A tyrosine on a helix, with two acidic residues just ahead of it and a lysine right beside it, is the most distinctive feature of this site. It belongs to a RusA family crossover junction endodeoxyribonuclease from Bacteroides sp., an enzyme family that cuts four-way DNA junctions. The sequence used may be one domain of the protein.

Target: MNEYNFKINPCPAPRMTQSDRWNKRPVVQRYFAFRDELKYLAYLNGCEGIPGTLDAIIFSIPMPKSWSNKKRAEMEGTAHTQTPDLDNLLKAFLDALCPQDSYIHCIGKLKKVWSKEGNIHLKICKNSNVTLH

The binder is a nanobody, a single antibody domain that usually grips its target with three loops, CDR1, CDR2 and CDR3.

Starting binder: QVQLAESGGGLVQPGGSLRLSCSASGGTSNIAVMGWYRQAPGKQRELVASIFLTGGGTTNYADSVKGRFTISRDNVEKRVYLEMNNLKPEDTAVYYCNAFKGNKLYWGQGTQVTVSS

This is the structural model for those sequences.
Amino acid sequence: MNEYNFKINPCPAPRMTQSDRWNKRPVVQRYFAFRDELKYLAYLNGCEGIPGTLDAIIFSIPMPKSWSNKKRAEMEGTAHTQTPDLDNLLKAFLDALCPQDSYIHCIGKLKKVWSKEGNIHLKICKNSNVTLH
Amino acid sequence: QVQLAESGGGLVQPGGSLRLSCSASGGTSNIAVMGWYRQAPGKQRELVASIFLTGGGTTNYADSVKGRFTISRDNVEKRVYLEMNNLKPEDTAVYYCNAFKGNKLYWGQGTQVTVSS
């Protein structure tokens, strides 16, 4: 299997402060919970590891509850251009699934979009036939 | 070390209902997910339902049980429930409670559910 959809709200990696060692802020607690939740979803889907080349990682950010149904229909799948930042979303994803990620050298597509429900789409490249070098 | 205790299994006729309960004890802080798996004789253990104990309580269901089974949680008591309605003979299995914490899965001893006329 080379394509996964993790039903989860994307979560950014927070900036850790010294006080978080003793009294973790809610944002930090959510981040650690997110890591465990994503690891569990990877287990459920038979996602055995992250290779050095990925075709796509797409973060689907749930739309605000305050939006009308008309606005939700218009915004579905469109670019998400607000916080959280894409790099922080990627960091939390890799922290969860790739603790030793120095071997990752290529991500073909990296996006965040508005969506009705939270999701992380992962597409793994089928290039495992390349040997040596 | 998380310890899990299941209850509520038994024998029921097709179309009947059962309610499974699972409680967690022993180091229950930071449990991220609890859920139910089942294993019929000669088959692989498969997910039935799971629920996040953090965030908004997202649930996951196997396609074979959607609309018939409902998972719910009690975050204070670290307990989950599985309401099983419209039971079918193919639901016959040992049902295992599980918990995910700290990148590790914990399992209960299992409770037998038998659906037979």
């Amino acid at each position: 299997m080379n394509e996964y959809n993790f039903k989860i709200n994307p979560c950014p990696a927070p900036r850790m402060t010294q006080s978080d060692r003793w009294n973790k802020r809610p944002v930090v607690q959510r981040y650690f919970a997110f890591r465990d939740e994503l690891k569990y979803l990877a287990y459920l889907n038979g996602c055995e590891g992250i290779p050095g080349t990925l075709d796509a990682i797409i973060f689907s950010i749930p739309m605000p509850k305050s939006w009308s149904n008309k606005k939700r229909a218009e915004m579905e799948g469109t670019a998400h251009t607000q916080t959280p930042d894409l790099d922080n979303l990627l960091k939390a994803f890799l922290d969860a699934l790739c603790p030793q990620d120095s071997y990752i050298h290529c991500i073909g597509k990296l996006k965040k979009v508005w969506s009705k429900e939270g999701n992380i789409h992962l597409k793994i490249c089928k290039n495992s036939n390349v040997t040596l070098h | 070390q998380v310890q899990l205790a299941e209850s509520g299994g038994g024998l029921v006729q097709p179309g009947g209902s059962l309610r499974l309960s699972c409680s967690a004890s022993g180091g229950t802080s930071n449990i991220a997910v609890m859920g139910w798996y089942r294993q019929a004789p000669g088959k692989q253990r498969e997910l039935v339902a799971s629920i996040f104990l953090t965030g908004g309580g997202t649930t996951n269901y196997a396609d074979s049980v959607k609309g018939r089974f409902t998972i719910s949680r009690d975050n204070v008591e670290k307990r989950v429930y599985l309401e099983m309605n419209n039971l079918k003979p193919e639901d016959t299995a040992v049902y295992y409670c599980n918990a995910f914490k700290g990148n590790k899965l914990y399992w209960g001893q299992g409770t037998q559910v038998t659906v037979s006329s």

Numbering simply runs along each chain, not by an antibody scheme. On the target, the tyrosine is Tyr40, the acids are Asp36 and Glu37, and the lysine is Lys39. Every edit below is made in the binder, on the best design so far, called the working design. All the structures, gains, losses and ties here are computed estimates, not measurements, and whether any design really binds is unknown. The starting binder has no reliably modelled position on the target.

Sorry for my English, but I want to ask: after the edits Asn30 to Leu, Phe52 to Tyr and Gly55 to Lys, is the predicted binding to the target going down?

Result: Yes, it is predicted to go down, and the working design stays as it is. Asn30 is in CDR1; Phe52 and Gly55 are in CDR2. The mutant adds a greasy side chain, a hydroxyl and a positive charge, but neither version docks reliably in the model, so no contact explains the drop.

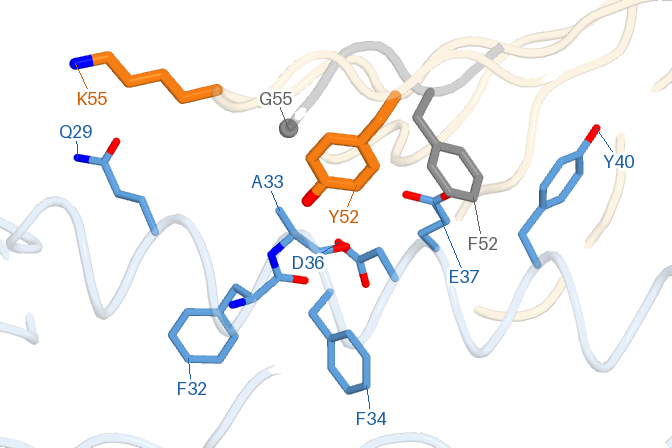
Close-up of Phe52 to Tyr and Gly55 to Lys, with the old side chains gray, the new ones orange and target residues including Glu37 and Tyr40 blue. The close-ups each come from a single predicted structure, whose polar contacts are dashed; the text counts only contacts that most of the models share.

Does the mutant with Ser50 to His, Gly55 to Lys and Phe100 to Asn compromise predicted binding relative to the working design?

Result: Yes, the prediction is worse, and none of the edits is kept. Ser50 and Gly55 are in CDR2 and Phe100 is in CDR3. Asn100 swaps a large aromatic ring for a small polar group, which may cost greasy surface, but without a trusted pose the three edits can't be separated.

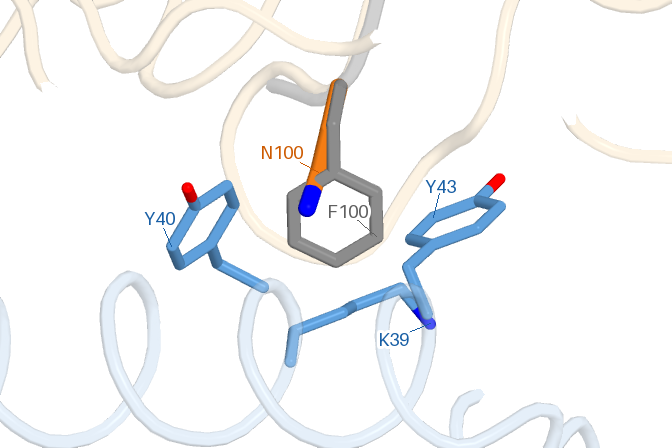
Close-up of Phe100 to Asn, the old binder laid onto the new pose, with target residues Lys39, Tyr40 and Tyr43.

Are Phe52 to Leu, Gly55 to Pro, Phe100 to Ser and Leu105 to Met edits I'd regret ordering, binding-wise?

Result: Probably; predicted binding gets worse, and the working design is unchanged. Two edits fall in CDR2 and two in CDR3. Proline stiffens the backbone and Ser100 again removes the aromatic ring, yet the model gives no dependable contacts to say which edit matters.

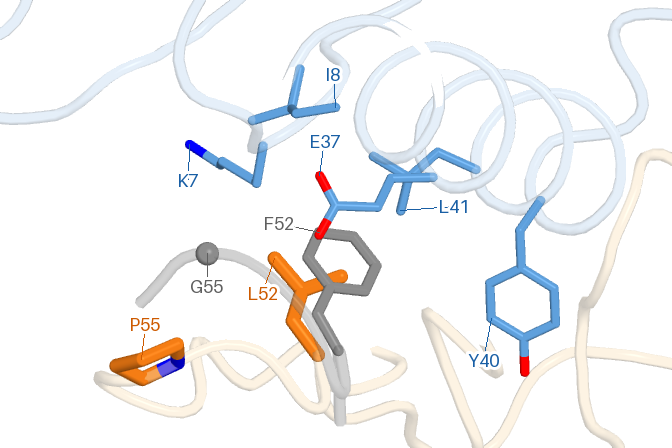
Close-up of Phe52 to Leu and Gly55 to Pro, with target residues Lys7, Ile8, Glu37, Tyr40 and Leu41.

Sorry for my English once more: after Ala32 to Pro, Phe100 to Val, Gly102 to Ser and Asn103 to Asp, is the predicted binding going down?

Result: Yes, it is expected to go down, and nothing carries forward. Ala32 is in CDR1 and the other three are in CDR3. Val100 stays greasy but is smaller than phenylalanine and not aromatic, while Asp103 brings a negative charge. The binder's placement remains uncertain, so the cause does too.

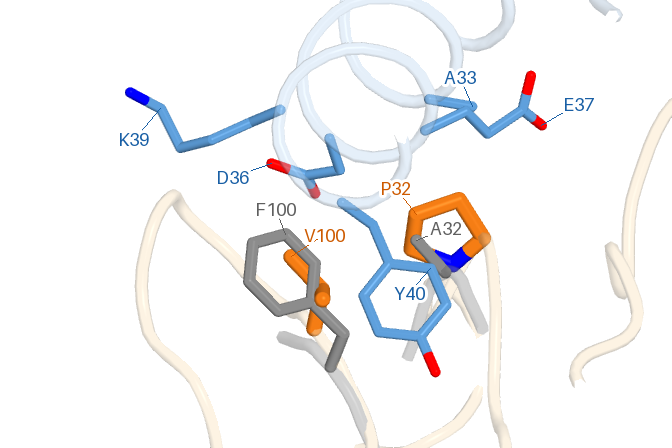
Close-up of Phe100 to Val and Ala32 to Pro, with target residues Ala33, Asp36, Glu37, Lys39 and Tyr40.

Does the mutant with Val33 to Leu, Ser50 to Tyr, Thr59 to Ser and Leu105 to Arg compromise predicted binding relative to the working design?

Result: Yes, it is predicted to compromise it, and the edits are dropped. They touch CDR1 at 33, CDR2 at 50 and 59, and CDR3 at 105. Bulk grows at 33 and 50, and a charge replaces a greasy side chain at 105. Again there is no firm pose from which to assign blame.

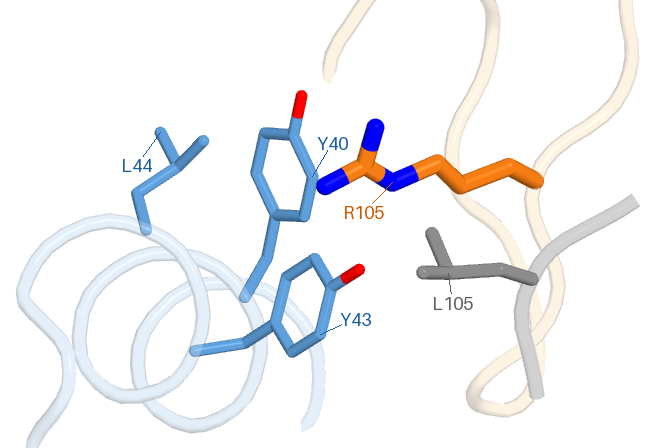
Close-up of Leu105 to Arg, with target residues Tyr40, Tyr43 and Leu44.

Are Val33 to Ser and Thr58 to Ser edits I'd regret ordering, binding-wise?

Result: Probably; the prediction is worse, and the working design stays. Both edits, in CDR1 and CDR2, make the side chain smaller. Neither version settles reliably on the target, so the contacts leave this result unexplained.

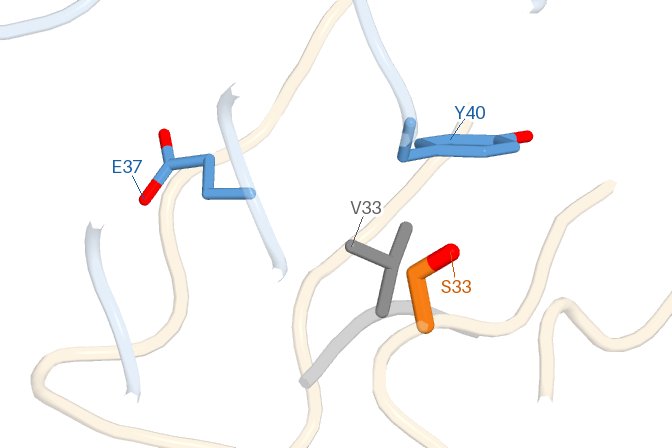
Close-up of Val33 to Ser, with target residues Glu37 and Tyr40.

Sorry for my English, but after the Val33 to Gly edit alone, is the predicted binding to the target going down?

Result: No, it is predicted to go up, by a large margin, and Gly33 joins the working design. The model now has an interface that can be read, with Gly33 lightly touching the target's Tyr40. Removing the whole side chain probably lets CDR1 come close to that ring.

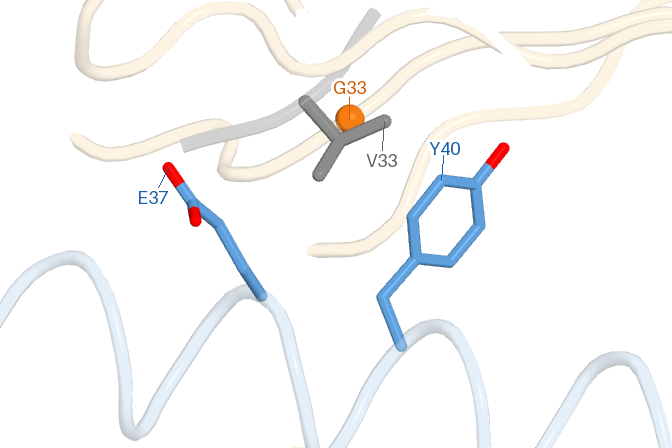
Close-up of Val33 to Gly, with target residues Glu37 and Tyr40.

Does the Gly55 to Tyr mutant compromise predicted binding relative to the working design?

Result: No, it is predicted to match it, and glycine stays at 55. In CDR2, Gly55 has only a light touch on the target's Glu37. Tyr55 lies against Arg30 and its backbone hydrogen-bonds to Glu37. These extra contacts look useful, but bring no computed gain by themselves.

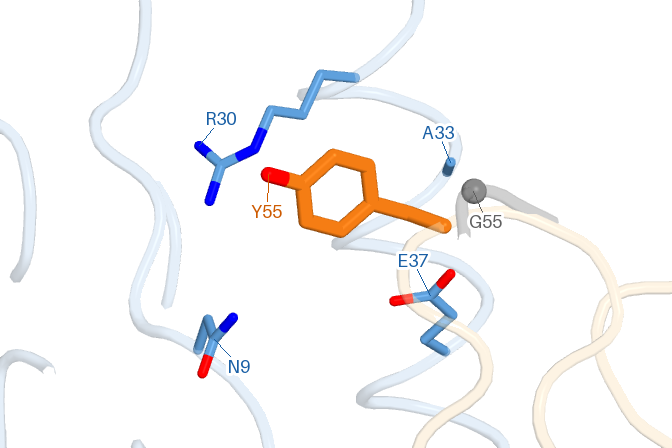
Close-up of Gly55 to Tyr, with target residues Asn9, Arg30, Ala33 and Glu37.

Are Phe52 to Leu and Thr54 to Arg edits I'd regret ordering, binding-wise?

Result: No, they are predicted to improve binding, and both are kept. Leu52 holds the contacts Phe52 had, with the target's Ile8, Glu37, Tyr40 and Leu41. At 54, threonine's hydrogen bond to Glu37 gives way to a salt bridge from Arg54 to Asp36 and a backbone hydrogen bond to Glu37. A positive charge plausibly suits this acidic patch, though the two edits are not tested apart.

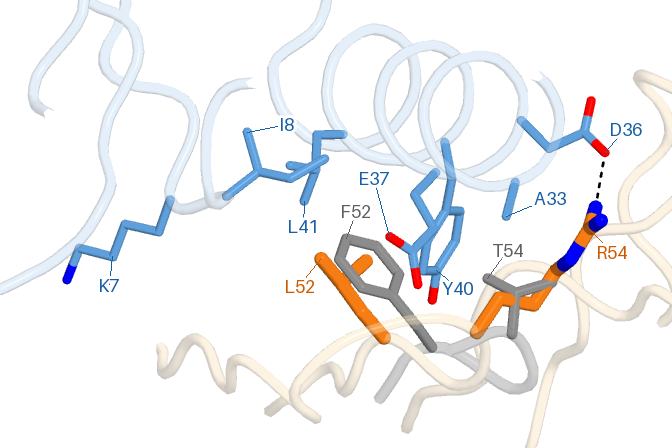
Close-up of Phe52 to Leu and Thr54 to Arg, with target residues including Lys7, Asp36, Glu37 and Tyr40.

Sorry for my English again: after Thr58 to Ser and Gly102 to Asp, is the predicted binding going down?

Result: No, it is predicted to go up, and both edits carry forward. The contacts don't show why. In CDR2, Ser58 has a looser hold on the target's Lys7 than Thr58 had, adding only a faint touch on Ile8. In CDR3, neither Gly102 nor Asp102 makes a lasting contact.

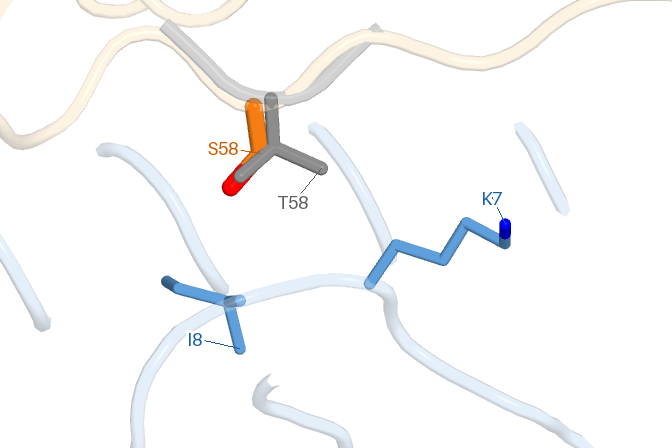
Close-up of Thr58 to Ser, with target residues Lys7 and Ile8.

Does the Phe100 to Trp mutant compromise predicted binding relative to the working design?

Result: No, it is predicted to match it, so phenylalanine stays. In CDR3, Phe100 rests against the target's Lys39 and Tyr40. Trp100 keeps both and reaches Tyr43 too, as a larger aromatic side chain might, but the added contact doesn't raise the prediction.

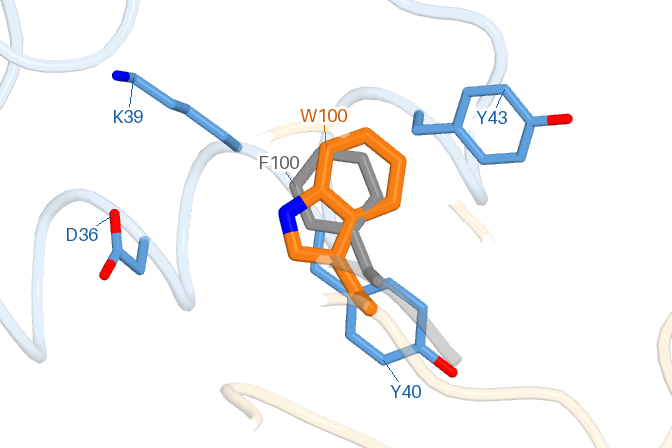
Close-up of Phe100 to Trp, with target residues Asp36, Lys39, Tyr40 and Tyr43.

Is Gly55 to Tyr, now tried with Leu52 and Arg54 in place, an edit I'd regret ordering, binding-wise?

Result: Not really; predicted binding is unchanged, and Gly55 remains. The modelled pose shifts. Tyr55 settles against the target's Phe32, Ala33 and Asp36, and the binder's Asp63 forms a salt bridge with Lys7. In exchange, Ala32 leaves Glu37 and the backbone of Met34 loses its hydrogen bond to Tyr40. Gains and losses may roughly cancel.

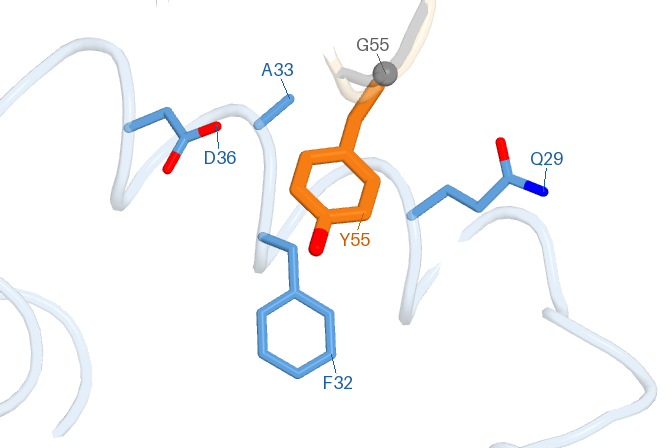
Close-up of Gly55 to Tyr, the old binder laid onto the new pose, with target residues Gln29, Phe32, Ala33 and Asp36.

Sorry for my English, but after the Gly33 to Ala edit, is the predicted binding to the target going down?

Result: Yes, it is predicted to go down, by a large margin, and Gly33 stays. Ala33 has more contact with the target's Tyr40 than glycine does, yet the neighbouring Met34 loses its backbone hydrogen bond to that same tyrosine. Even one methyl group is probably too much bulk here.

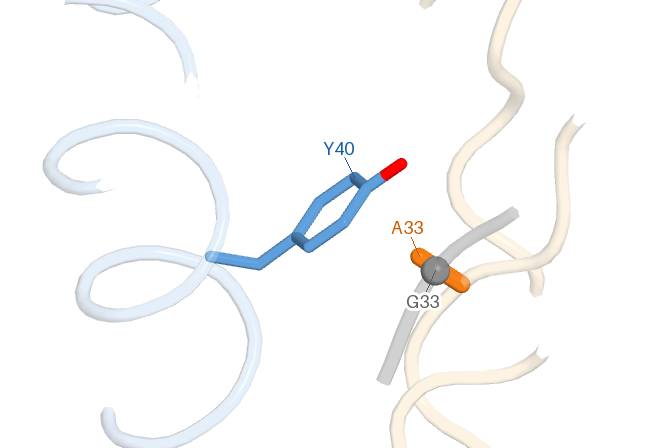
Close-up of Gly33 to Ala, with target residue Tyr40.

Does the mutant with Met34 to Val, Gly55 to Tyr, Phe100 to Trp and Leu105 to Val compromise predicted binding relative to the working design?

Result: No, it is a predicted improvement, and all four edits are kept. Tyr55 now nestles among the target's Ile8, Asn9, Cys11, Arg30, Ala33, Phe34 and Glu37, and its side chain hydrogen-bonds to the backbone of Asn9. Trp100 again adds Tyr43. Val34 gives up the backbone bond to Tyr40, and Val105 keeps Tyr43 but not Tyr40. Tyr55 and Trp100 were each neutral alone, so the gain may depend on the combination.

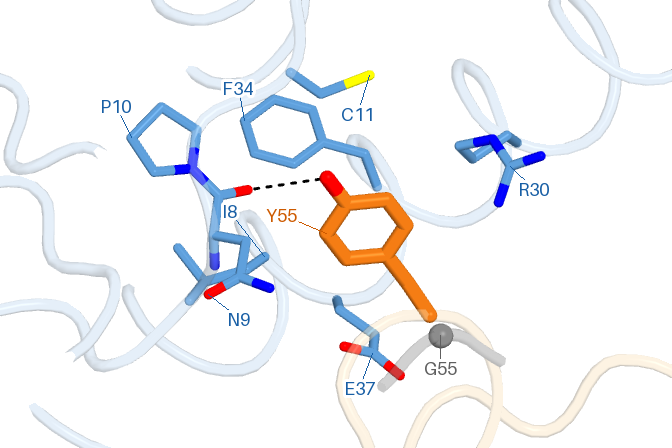
Close-up of Gly55 to Tyr, with target residues including Ile8, Asn9, Cys11, Arg30, Phe34 and Glu37.

Are Ala32 to Tyr, Gly35 to Ser, Leu52 to Phe and Tyr55 to Asn edits I'd regret ordering, binding-wise?

Result: Probably; predicted binding gets far worse, and all four are dropped. Asn55 keeps only faint touches on the target's Ala33 and Phe34, losing the rest of tyrosine's broad contact. In CDR1, Tyr32 no longer meets Glu37, and Ser35 loses the backbone hydrogen bond that Gly35 makes to Tyr40. Phe52 trades Leu41 for Asp36. Losing the aromatic ring at 55 likely hurts, but its share is unknown.

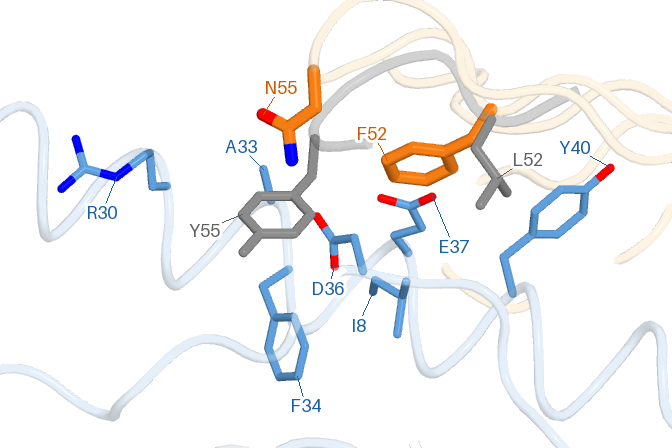
Close-up of Tyr55 to Asn and Leu52 to Phe, with target residues including Ile8, Arg30, Phe34, Glu37 and Tyr40.

Sorry for my English, one more time: after the Asn30 to Gly edit, is the predicted binding going down?

Result: No, it is predicted to stay level, and Asn30 is retained. Neither residue makes a lasting contact from its place in CDR1. Arg54 no longer lies against the target's Glu37, but this costs nothing visible in the prediction.

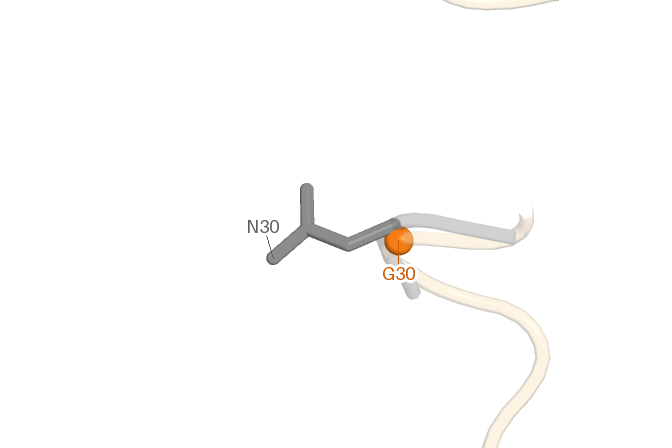
Close-up of Asn30 to Gly, with no target residue close enough to be drawn.

Does the mutant with Gly33 to Ala and Tyr55 to Ile compromise predicted binding relative to the working design?

Result: Yes, it is predicted to compromise it badly, and neither edit is kept. Ile55 still meets the target's Arg30, Ala33 and Phe34, but loses Ile8, Asn9 and Cys11; its greasy side chain cannot replace tyrosine's hydrogen bond. Ala33 comes with the loss of Gly35's backbone bond to Tyr40. Since Ala33 alone was already predicted to be far worse, Ile55 can't be judged separately.

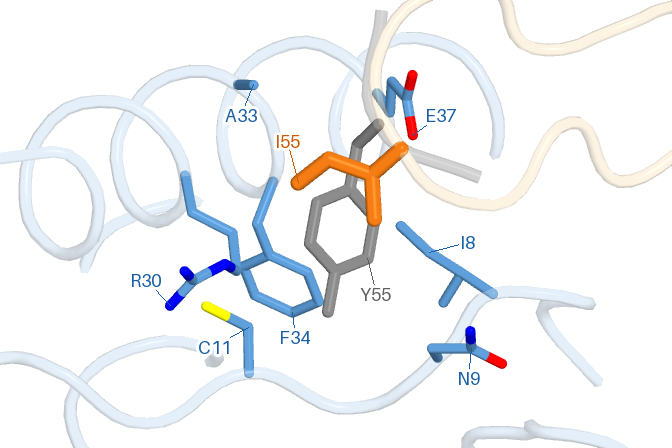
Close-up of Tyr55 to Ile, with target residues including Ile8, Asn9, Cys11, Arg30 and Phe34.

Are Asn30 to Gly, Gly57 to Ser and Asn103 to Gly edits I'd regret ordering, binding-wise?

Result: No, they are predicted to improve binding, and all three are kept. In CDR3, Asn103's hydrogen bond to the target's Lys39 is replaced by a backbone bond from Gly103 to Asp36, and Trp100 gains hydrogen bonds to Asp36. Arg54 loses its salt bridge with Asp36, and Ser57 in CDR2 has no lasting contact. Gly30 alone was neutral, so the gain probably needs one or both of the other edits; the new bonds to Asp36 may contribute.

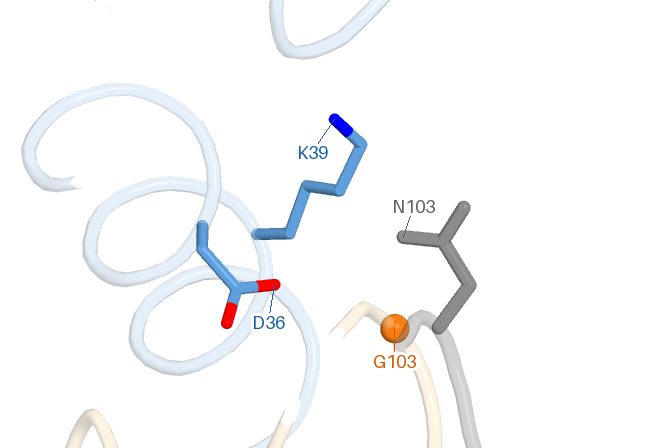
Close-up of Asn103 to Gly, with target residues Asp36 and Lys39.

This last mutant is the best design overall, predicted to be far better than the starting binder.

Final binder: QVQLAESGGGLVQPGGSLRLSCSASGGTSGIAGVGWYRQAPGKQRELVASILLRYGSSTNYADSVKGRFTISRDNVEKRVYLEMNNLKPEDTAVYYCNAWKDGKVYWGQGTQVTVSS

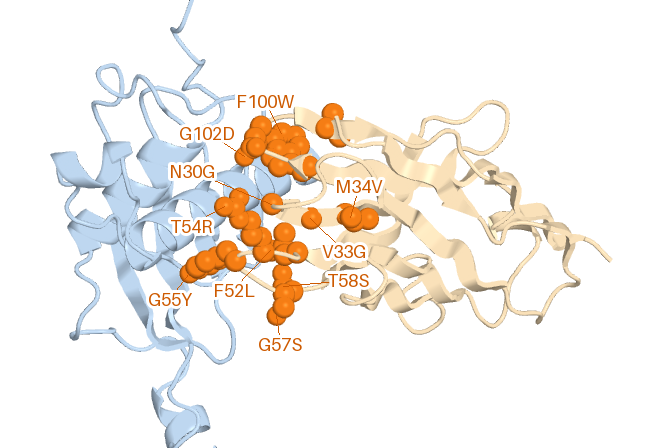
The whole final complex, with the target pale blue, the binder pale orange and the side chains that differ from the start shown as orange spheres.

So what does this target want from a binder? The predictions favor a CDR1 that stays slim near Tyr40. Glycine at 33 is the clearest lesson: putting it in brings a large computed gain, and alanine there a large loss. Gly35 also holds Tyr40 through its backbone, and the one mutant that changes it does badly, though alongside other edits.

In CDR2, the predictions favor tyrosine at 55, with its ring among Ile8, Arg30 and Phe34 and its side chain bonded to the backbone of Asn9. It helps only in company, since alone it is neutral twice. Asparagine and isoleucine there appear only in poorly predicted combinations. Leucine at 52 offers greasy contact, and Ser58 can bond to the backbone of Lys7. Arginine at 54 suits an acidic patch, but in the final model it holds Glu37 through its backbone, without the salt bridge to Asp36.

In CDR3, a large aromatic at 100 fits best, facing Lys39, Tyr40 and Tyr43. Tryptophan also bonds to Asp36 in the final model, while small replacements for phenylalanine at 100 appear only in mutants predicted to be worse. Glycine at 103 lets the backbone reach Asp36, and a modest greasy residue at 105 meets Tyr43.

What to avoid is bulk at 33 and, more tentatively, the loss of the aromatic rings at 55 and 100. One doubt remains at 102: Asp102 came in with a predicted gain, yet its negative charge sits close to Asp36 in the final model, so a neutral residue there is a reasonable next question.